Substitutions in a minibinder against a RimI-like acetylase

The starting design was a 69-residue minibinder with three helices, modelled against the ribosomal protein S18 acetylase RimI-like enzyme from Acidobacteriaceae. All structures were predicted, and every effect on binding was judged from a computed model of the interface rather than measured.

Target sequence: MAFTIRPGELGDAAGIALVHVQSWKSTYRGIVPDTYLAALEIESRAEMWKGQLLSGDSLIFVAEDESGVVGFAAAGSLRESVDDYDAELYAIYLLDTRQRQGAGRMLVHALAVGLRARGFKSFLVWVLEQNPSVSFYKSLGGVQVAQKSVEIGGVYLPEIACGWSSIDQLVL

Starting design: MKSYEEVKDELFKWVDKNPELVGIPLSEKQYEEIESDLAEAYKKSKNEEELKKELKKIRLKVWRWLIIN

This is the structural model for those sequences.
Amino acid sequence: MAFTIRPGELGDAAGIALVHVQSWKSTYRGIVPDTYLAALEIESRAEMWKGQLLSGDSLIFVAEDESGVVGFAAAGSLRESVDDYDAELYAIYLLDTRQRQGAGRMLVHALAVGLRARGFKSFLVWVLEQNPSVSFYKSLGGVQVAQKSVEIGGVYLPEIACGWSSIDQLVL
Amino acid sequence: MKSYEEVKDELFKWVDKNPELVGIPLSEKQYEEIESDLAEAYKKSKNEEELKKELKKIRLKVWRWLIIN
């Protein structure tokens, strides 16, 4: 199945939000509390993605096919300092039916190219240790460089940071 | 223009009623940064419209801090 990878546009906010909410509910079922997942709403998340797209503070790409937006990724500067790193992947998600078709690598490539053009030299992602995508990041050459605990819905869960010391490692 | 305390109360009420942010507590450093951003927004805004624009920027920053991959 062919995908187009392109910069996110304002009109994509609803599609991004749908992918984000649906992917969270499927990925984290049995990991984060059901009450937290049940409270996620596409409309409120779409308003926030619209704000992110208008602000330009985040670099946002979408994966698109004939059905519309089927994936997205967002990145920018670090939210918390981690020594020797300067850029962070904030989110990457694909609809379950579109996974394992190379779109994730293409989204990361697009982000890496865009971040490098903006002067960023390294790349990091914080991910819940129980998220299956940890293996995806490691397959791209990411290595664990940090760990912390995060509270979600009253539950403490381990998070790890996977890092790439040179963002060139992610440019295909 | 609303008072500083009214604007601060509204911001934290927005956090509390946003389902995707509920249950992810702000750190003391994040709270202090929000207070600083809010004071600066209030100081530099000349009217309600300018203040609303600055408040949207603060909300977007808070949302970005608290979403999890």

The binder sat on the target through two segments. The end of its first helix and the following loop, from P19 to P25, met target Y36, A39, L40, R45 and E151 to G153. In its third helix, L60, W63 and R64 lay along the target helix bearing M48, G51 and Q52. The binder's tail, I67 to N69, formed hydrogen bonds with target W24, Y28, R79, I92 and Y137.

The mutant P19A+L60Y had much higher predicted affinity than the starting design. At position 19, alanine gave up the proline's contact with target A39. In the third helix, Y60 kept the leucine's packing on target G51 and backbone hydrogen bond to Q52, and also reached S55. Glycine and serine leave room on a helix surface, which a flat ring may cover well. Binder W63 gained target E47 and G51, and the V22 backbone bonded to target Y36, while the E20 salt bridge to target R45 and some packing by I24 and I68 were lost. The benefit could not be assigned to either substitution alone, and both were carried forward in the best design so far.

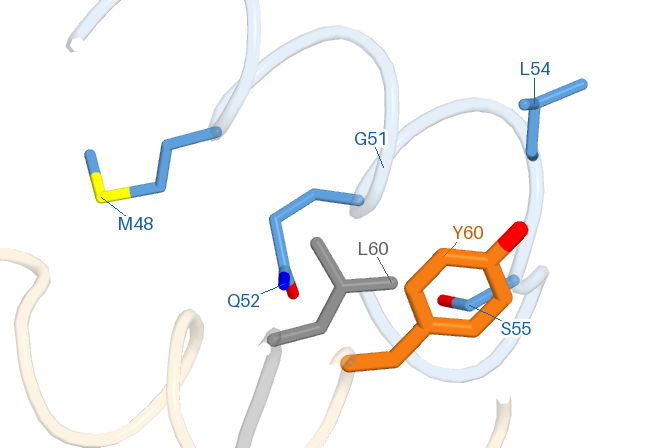
L60Y is shown with the old side chain in gray, the new one in orange, and target M48, G51, Q52, L54 and S55 in blue. Only one of the repeated predictions is pictured each time, with dashes for its possible hydrogen bonds; the text counts only contacts that most of the models share.

Predicted affinity fell with V22F+N69Y, which was set aside. At the end of the first helix, F22 added target S44 and M48 to the valine's packing on R45. The terminal N69 had been hydrogen-bonded to target Y28, Y93 and Y137 and to the backbones of I92 and W126, whereas Y69 only packed on E159. The backbone bond between binder G23 and target G153 also disappeared. A tyrosine may be too bulky for the asparagine's polar niche, although this pair did not separate the two effects.

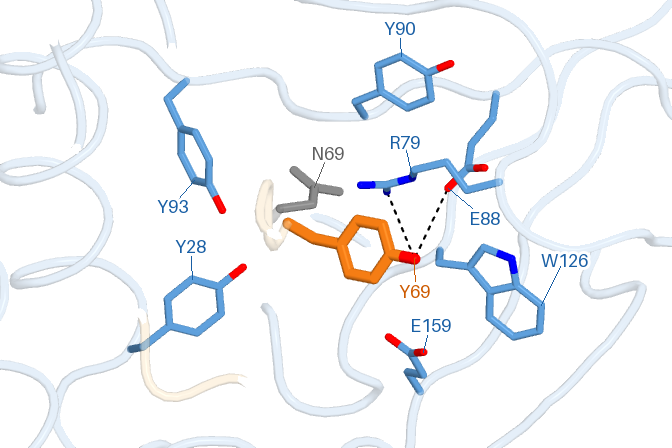
N69Y is shown with target Y28, R79, Y90, Y93, W126 and E159.

W63F was predicted to destabilize the complex. The tryptophan in the third helix had spanned target E47, M48 and G51, but phenylalanine retained only M48, and binder N69 lost its bond to target Y137. The smaller ring probably covered too little of the target helix.

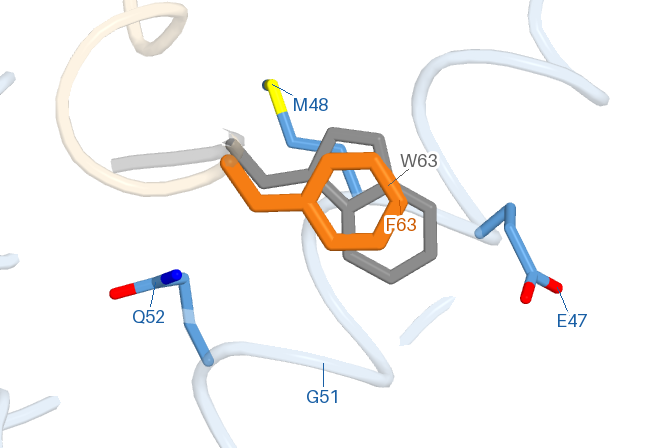
W63F is shown beside target E47, M48, G51 and Q52.

The calculation strongly disfavored W65L. Both residues at this third-helix position packed on target R79, but the neighboring binder R64 lost its salt bridge to target D57. The effect may therefore have been indirect, and the contacts at position 65 did not explain its size.

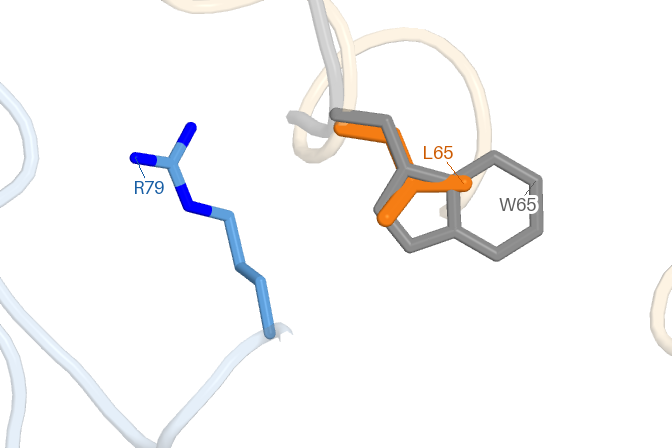
W65L is shown next to target R79.

For I24A+I68T, predicted affinity was much lower. In the loop after the first helix, I24 had only grazed target E151 and I152, and alanine made no lasting contact. In the tail, T68 preserved the backbone bond to target H20 and the packing on W24, and added a hydrogen bond to R45, as did the binder V22 backbone. However, binder G23 lost target G153, and W63 lost target E47. The new polar contacts apparently did not make up for trimming two hydrophobic side chains, though the share of each was unresolved.

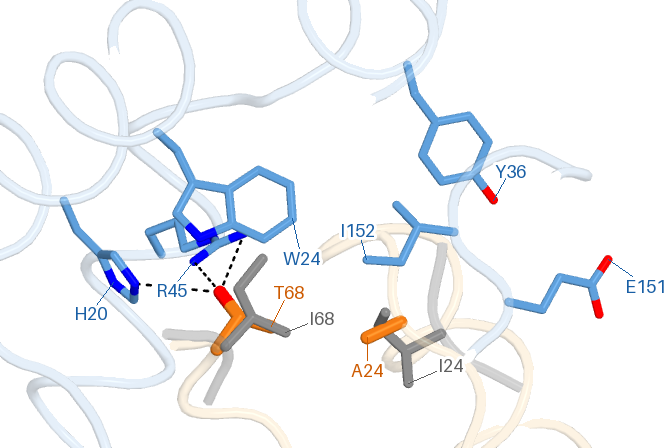
I24A and I68T are shown with target H20, W24, Y36, R45, E151 and I152.

L66H was expected to reduce affinity. This third-helix leucine had no persistent contact with the target, and histidine merely brushed target R45 and M48, so the contacts offered no clear cause.

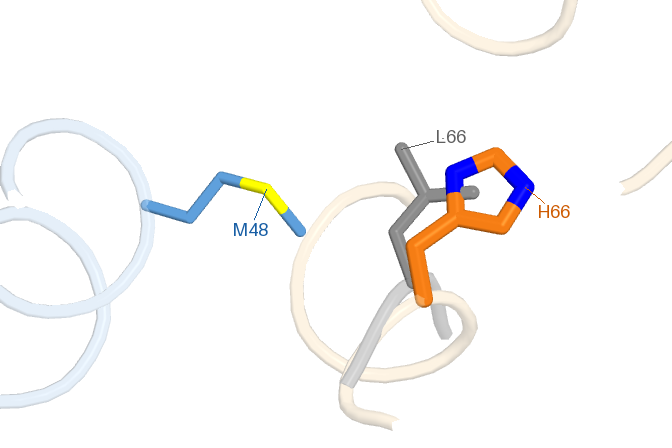
L66H is shown near target M48.

Predicted affinity dropped sharply with I67V. The tail isoleucine had packed among target W49, Q52 and Y90 while its backbone bonded to R79. With valine, the binder could not be placed reliably. That the loss of one methylene group mattered so much suggested a closely fitted pocket.

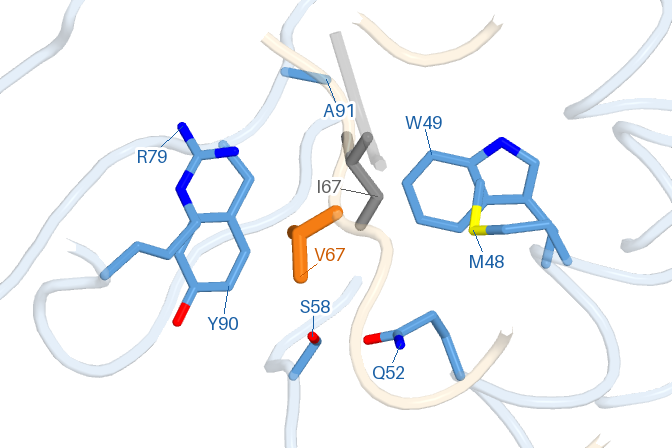
I67V is shown with target M48, W49, Q52, R79 and Y90.

W65I was predicted to destabilize the complex greatly. The tryptophan had rested on target R79, whereas the mutant yielded no dependable binding mode. Like leucine, isoleucine seemed a poor match beside this charged residue, and its branching close to the backbone may also have strained the helix.

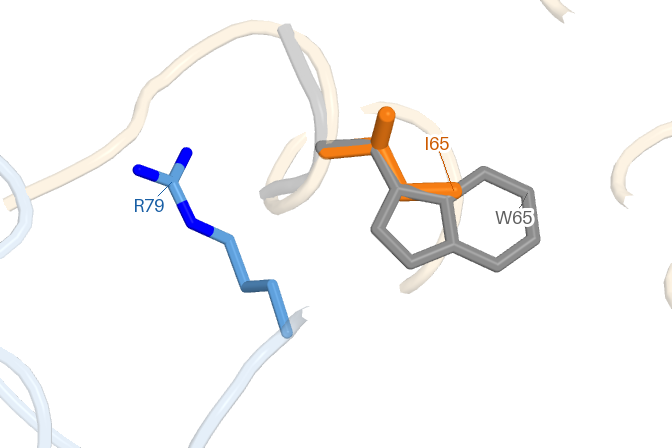
W65I is shown by target R79, with the mutant laid onto the earlier design's pose.

E35L+W63S lowered predicted affinity. Position 35, in the second helix, made no regular contact with the target as either residue. S63 only skimmed target M48 and Q52 where tryptophan had covered E47, M48 and G51, although the binder L66 backbone gained a bond to target R45. Given the result for W63F, removal of the ring was the likelier cause.

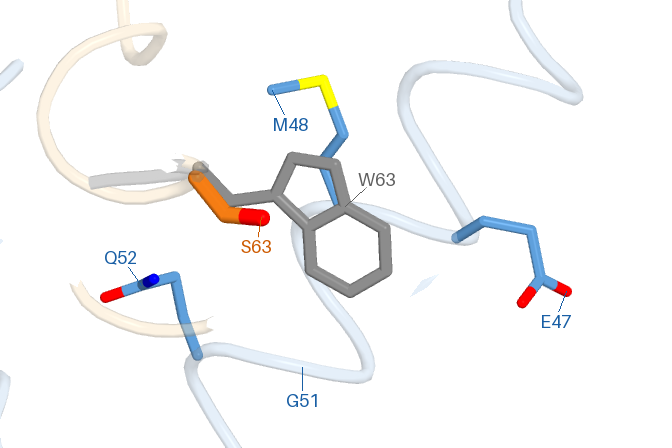
W63S is shown against target E47, M48, G51 and Q52.

Y60K+W63N was strongly disfavored by the calculation. It replaced both aromatic residues that lay along the target helix from E47 to S55, and the resulting pose was too uncertain to interpret. Polar side chains presumably could not supply the same broad packing surface.

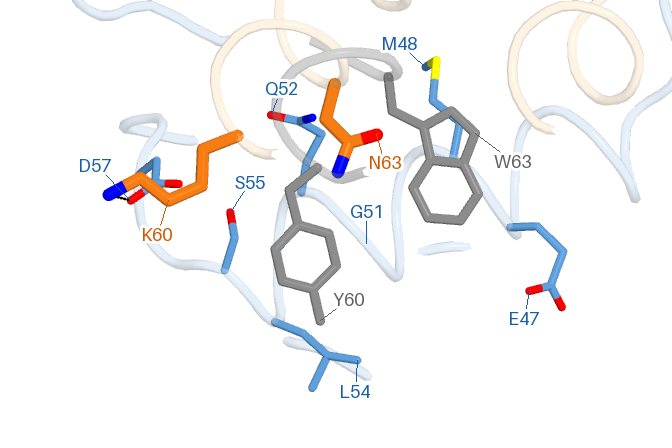
Y60K and W63N are shown with target E47, M48, G51, Q52, L54 and S55.

Predicted affinity also fell steeply for I24S+I67L. The mutant lacked a credible pose, so nothing could be said of what replaced the light contact of I24 with target E151 and I152, or the packing of I67 on W49, Q52 and Y90. Leucine matches isoleucine in size but not shape, which could matter in a tight pocket, but I24S may equally have contributed.

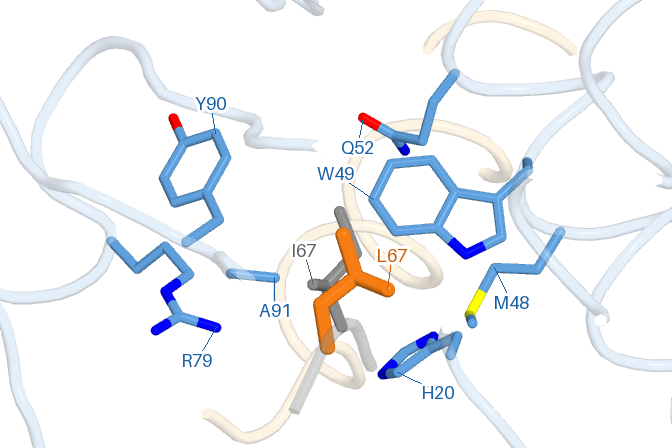
I67L is shown among target M48, W49, Q52, R79, Y90 and A91.

V22Y+I68P was expected to reduce affinity substantially. V22 had engaged target Y36 and R45, and I68 had engaged H20 and W24, but the mutant found no well-defined position. Proline lacks a backbone amide hydrogen and restricts the chain, which could have disrupted the tail's bonding. The tyrosine's part remained unknown.

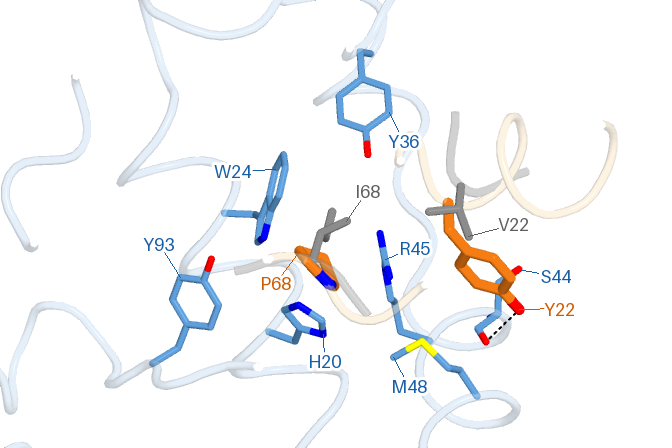
V22Y and I68P are shown with target H20, W24, Y36, S44, R45 and M48.

Y60K alone gave far lower predicted affinity. The binder shifted, and the lysine left the tyrosine's site on target G51, Q52 and S55 to pack on R79 and hydrogen-bond with Y90 and the D57 backbone. Binder L21 gained target E47 and M48, and I24 gained Y36, but V22, G23 and P25 lost their links to target Y36, G153 and E151, respectively. An uncharged packing residue at position 60 thus appeared to help hold both segments in register.

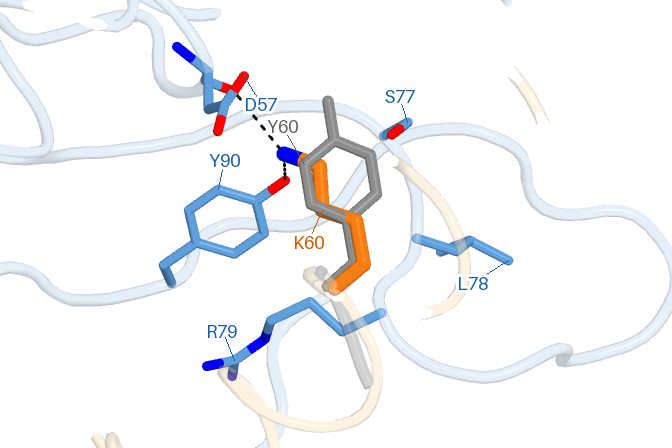
Y60K is shown with target D57, R79 and Y90, with the old binder laid onto the new pose.

With V22F alone, predicted affinity rose. Phenylalanine kept the backbone bond to target Y36 and the packing on R45, and extended to M48, whose flexible, nonpolar side chain suits an aromatic partner. This implicated N69Y in the earlier decline of V22F+N69Y. V22F was carried forward into the best design so far.

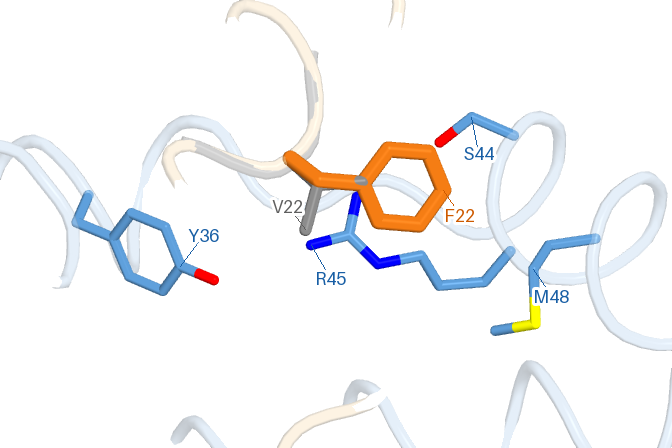
V22F is shown with target Y36, S44, R45 and M48.

W65Q, made on this new background, left predicted affinity essentially unchanged and was not retained. Glutamine packed on target R79 as tryptophan had, so a ring was not essential here. Unlike leucine and isoleucine, both residues have a polar group and may sit more comfortably beside arginine, though the contacts did not establish this.

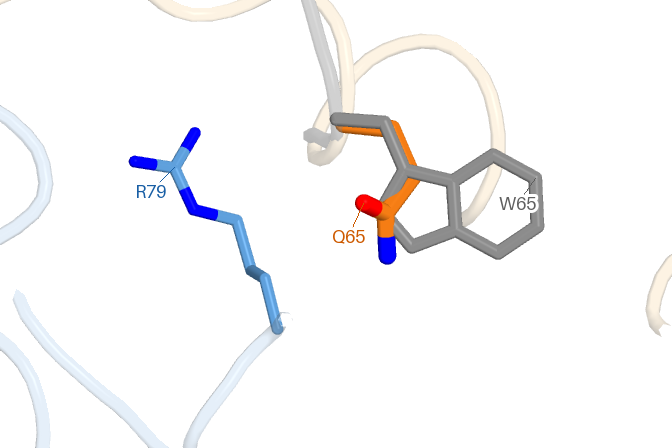
W65Q is shown alongside target R79.

The best design overall carried P19A+V22F+L60Y. Its interface was modelled with confidence, and its predicted affinity was much higher than that of the starting design.

Final design: MKSYEEVKDELFKWVDKNAELFGIPLSEKQYEEIESDLAEAYKKSKNEEELKKELKKIRYKVWRWLIIN

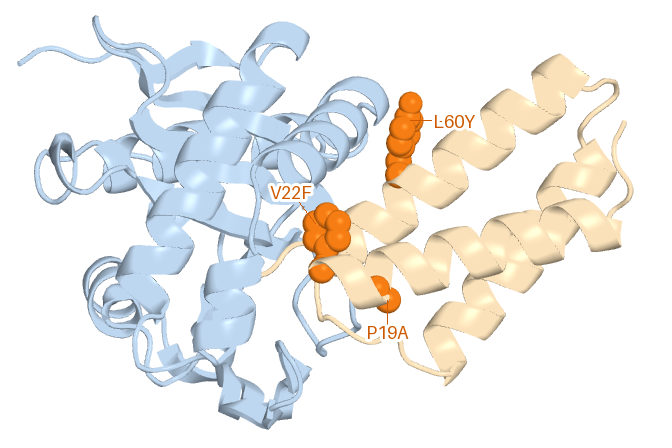
The whole final complex is shown with the target in pale blue, the binder in pale orange, and side chains that differ from the start as orange spheres.

For this target, the predictions favored aromatic cover of the helix from R45 to S55, with binder F22 on R45 and M48, W63 on E47, M48 and G51, and Y60 on G51, L54 and S55. They also favored a closely fitted tail, with binder I67 against target M48, W49, Q52 and Y90, I68 on W24, and the small polar N69 in its hydrogen-bond network. Binder R64 paired with target D57, and G23 bonded to the target G153 backbone, although neither was varied. Position 65 accepted tryptophan or glutamine, but not leucine or isoleucine. The calculations argued against lysine at 60, smaller residues at 63, histidine at 66, valine at 67 and probably a bulky residue at 69. Replacing I24 or I68 was also disfavored, but only in double mutants.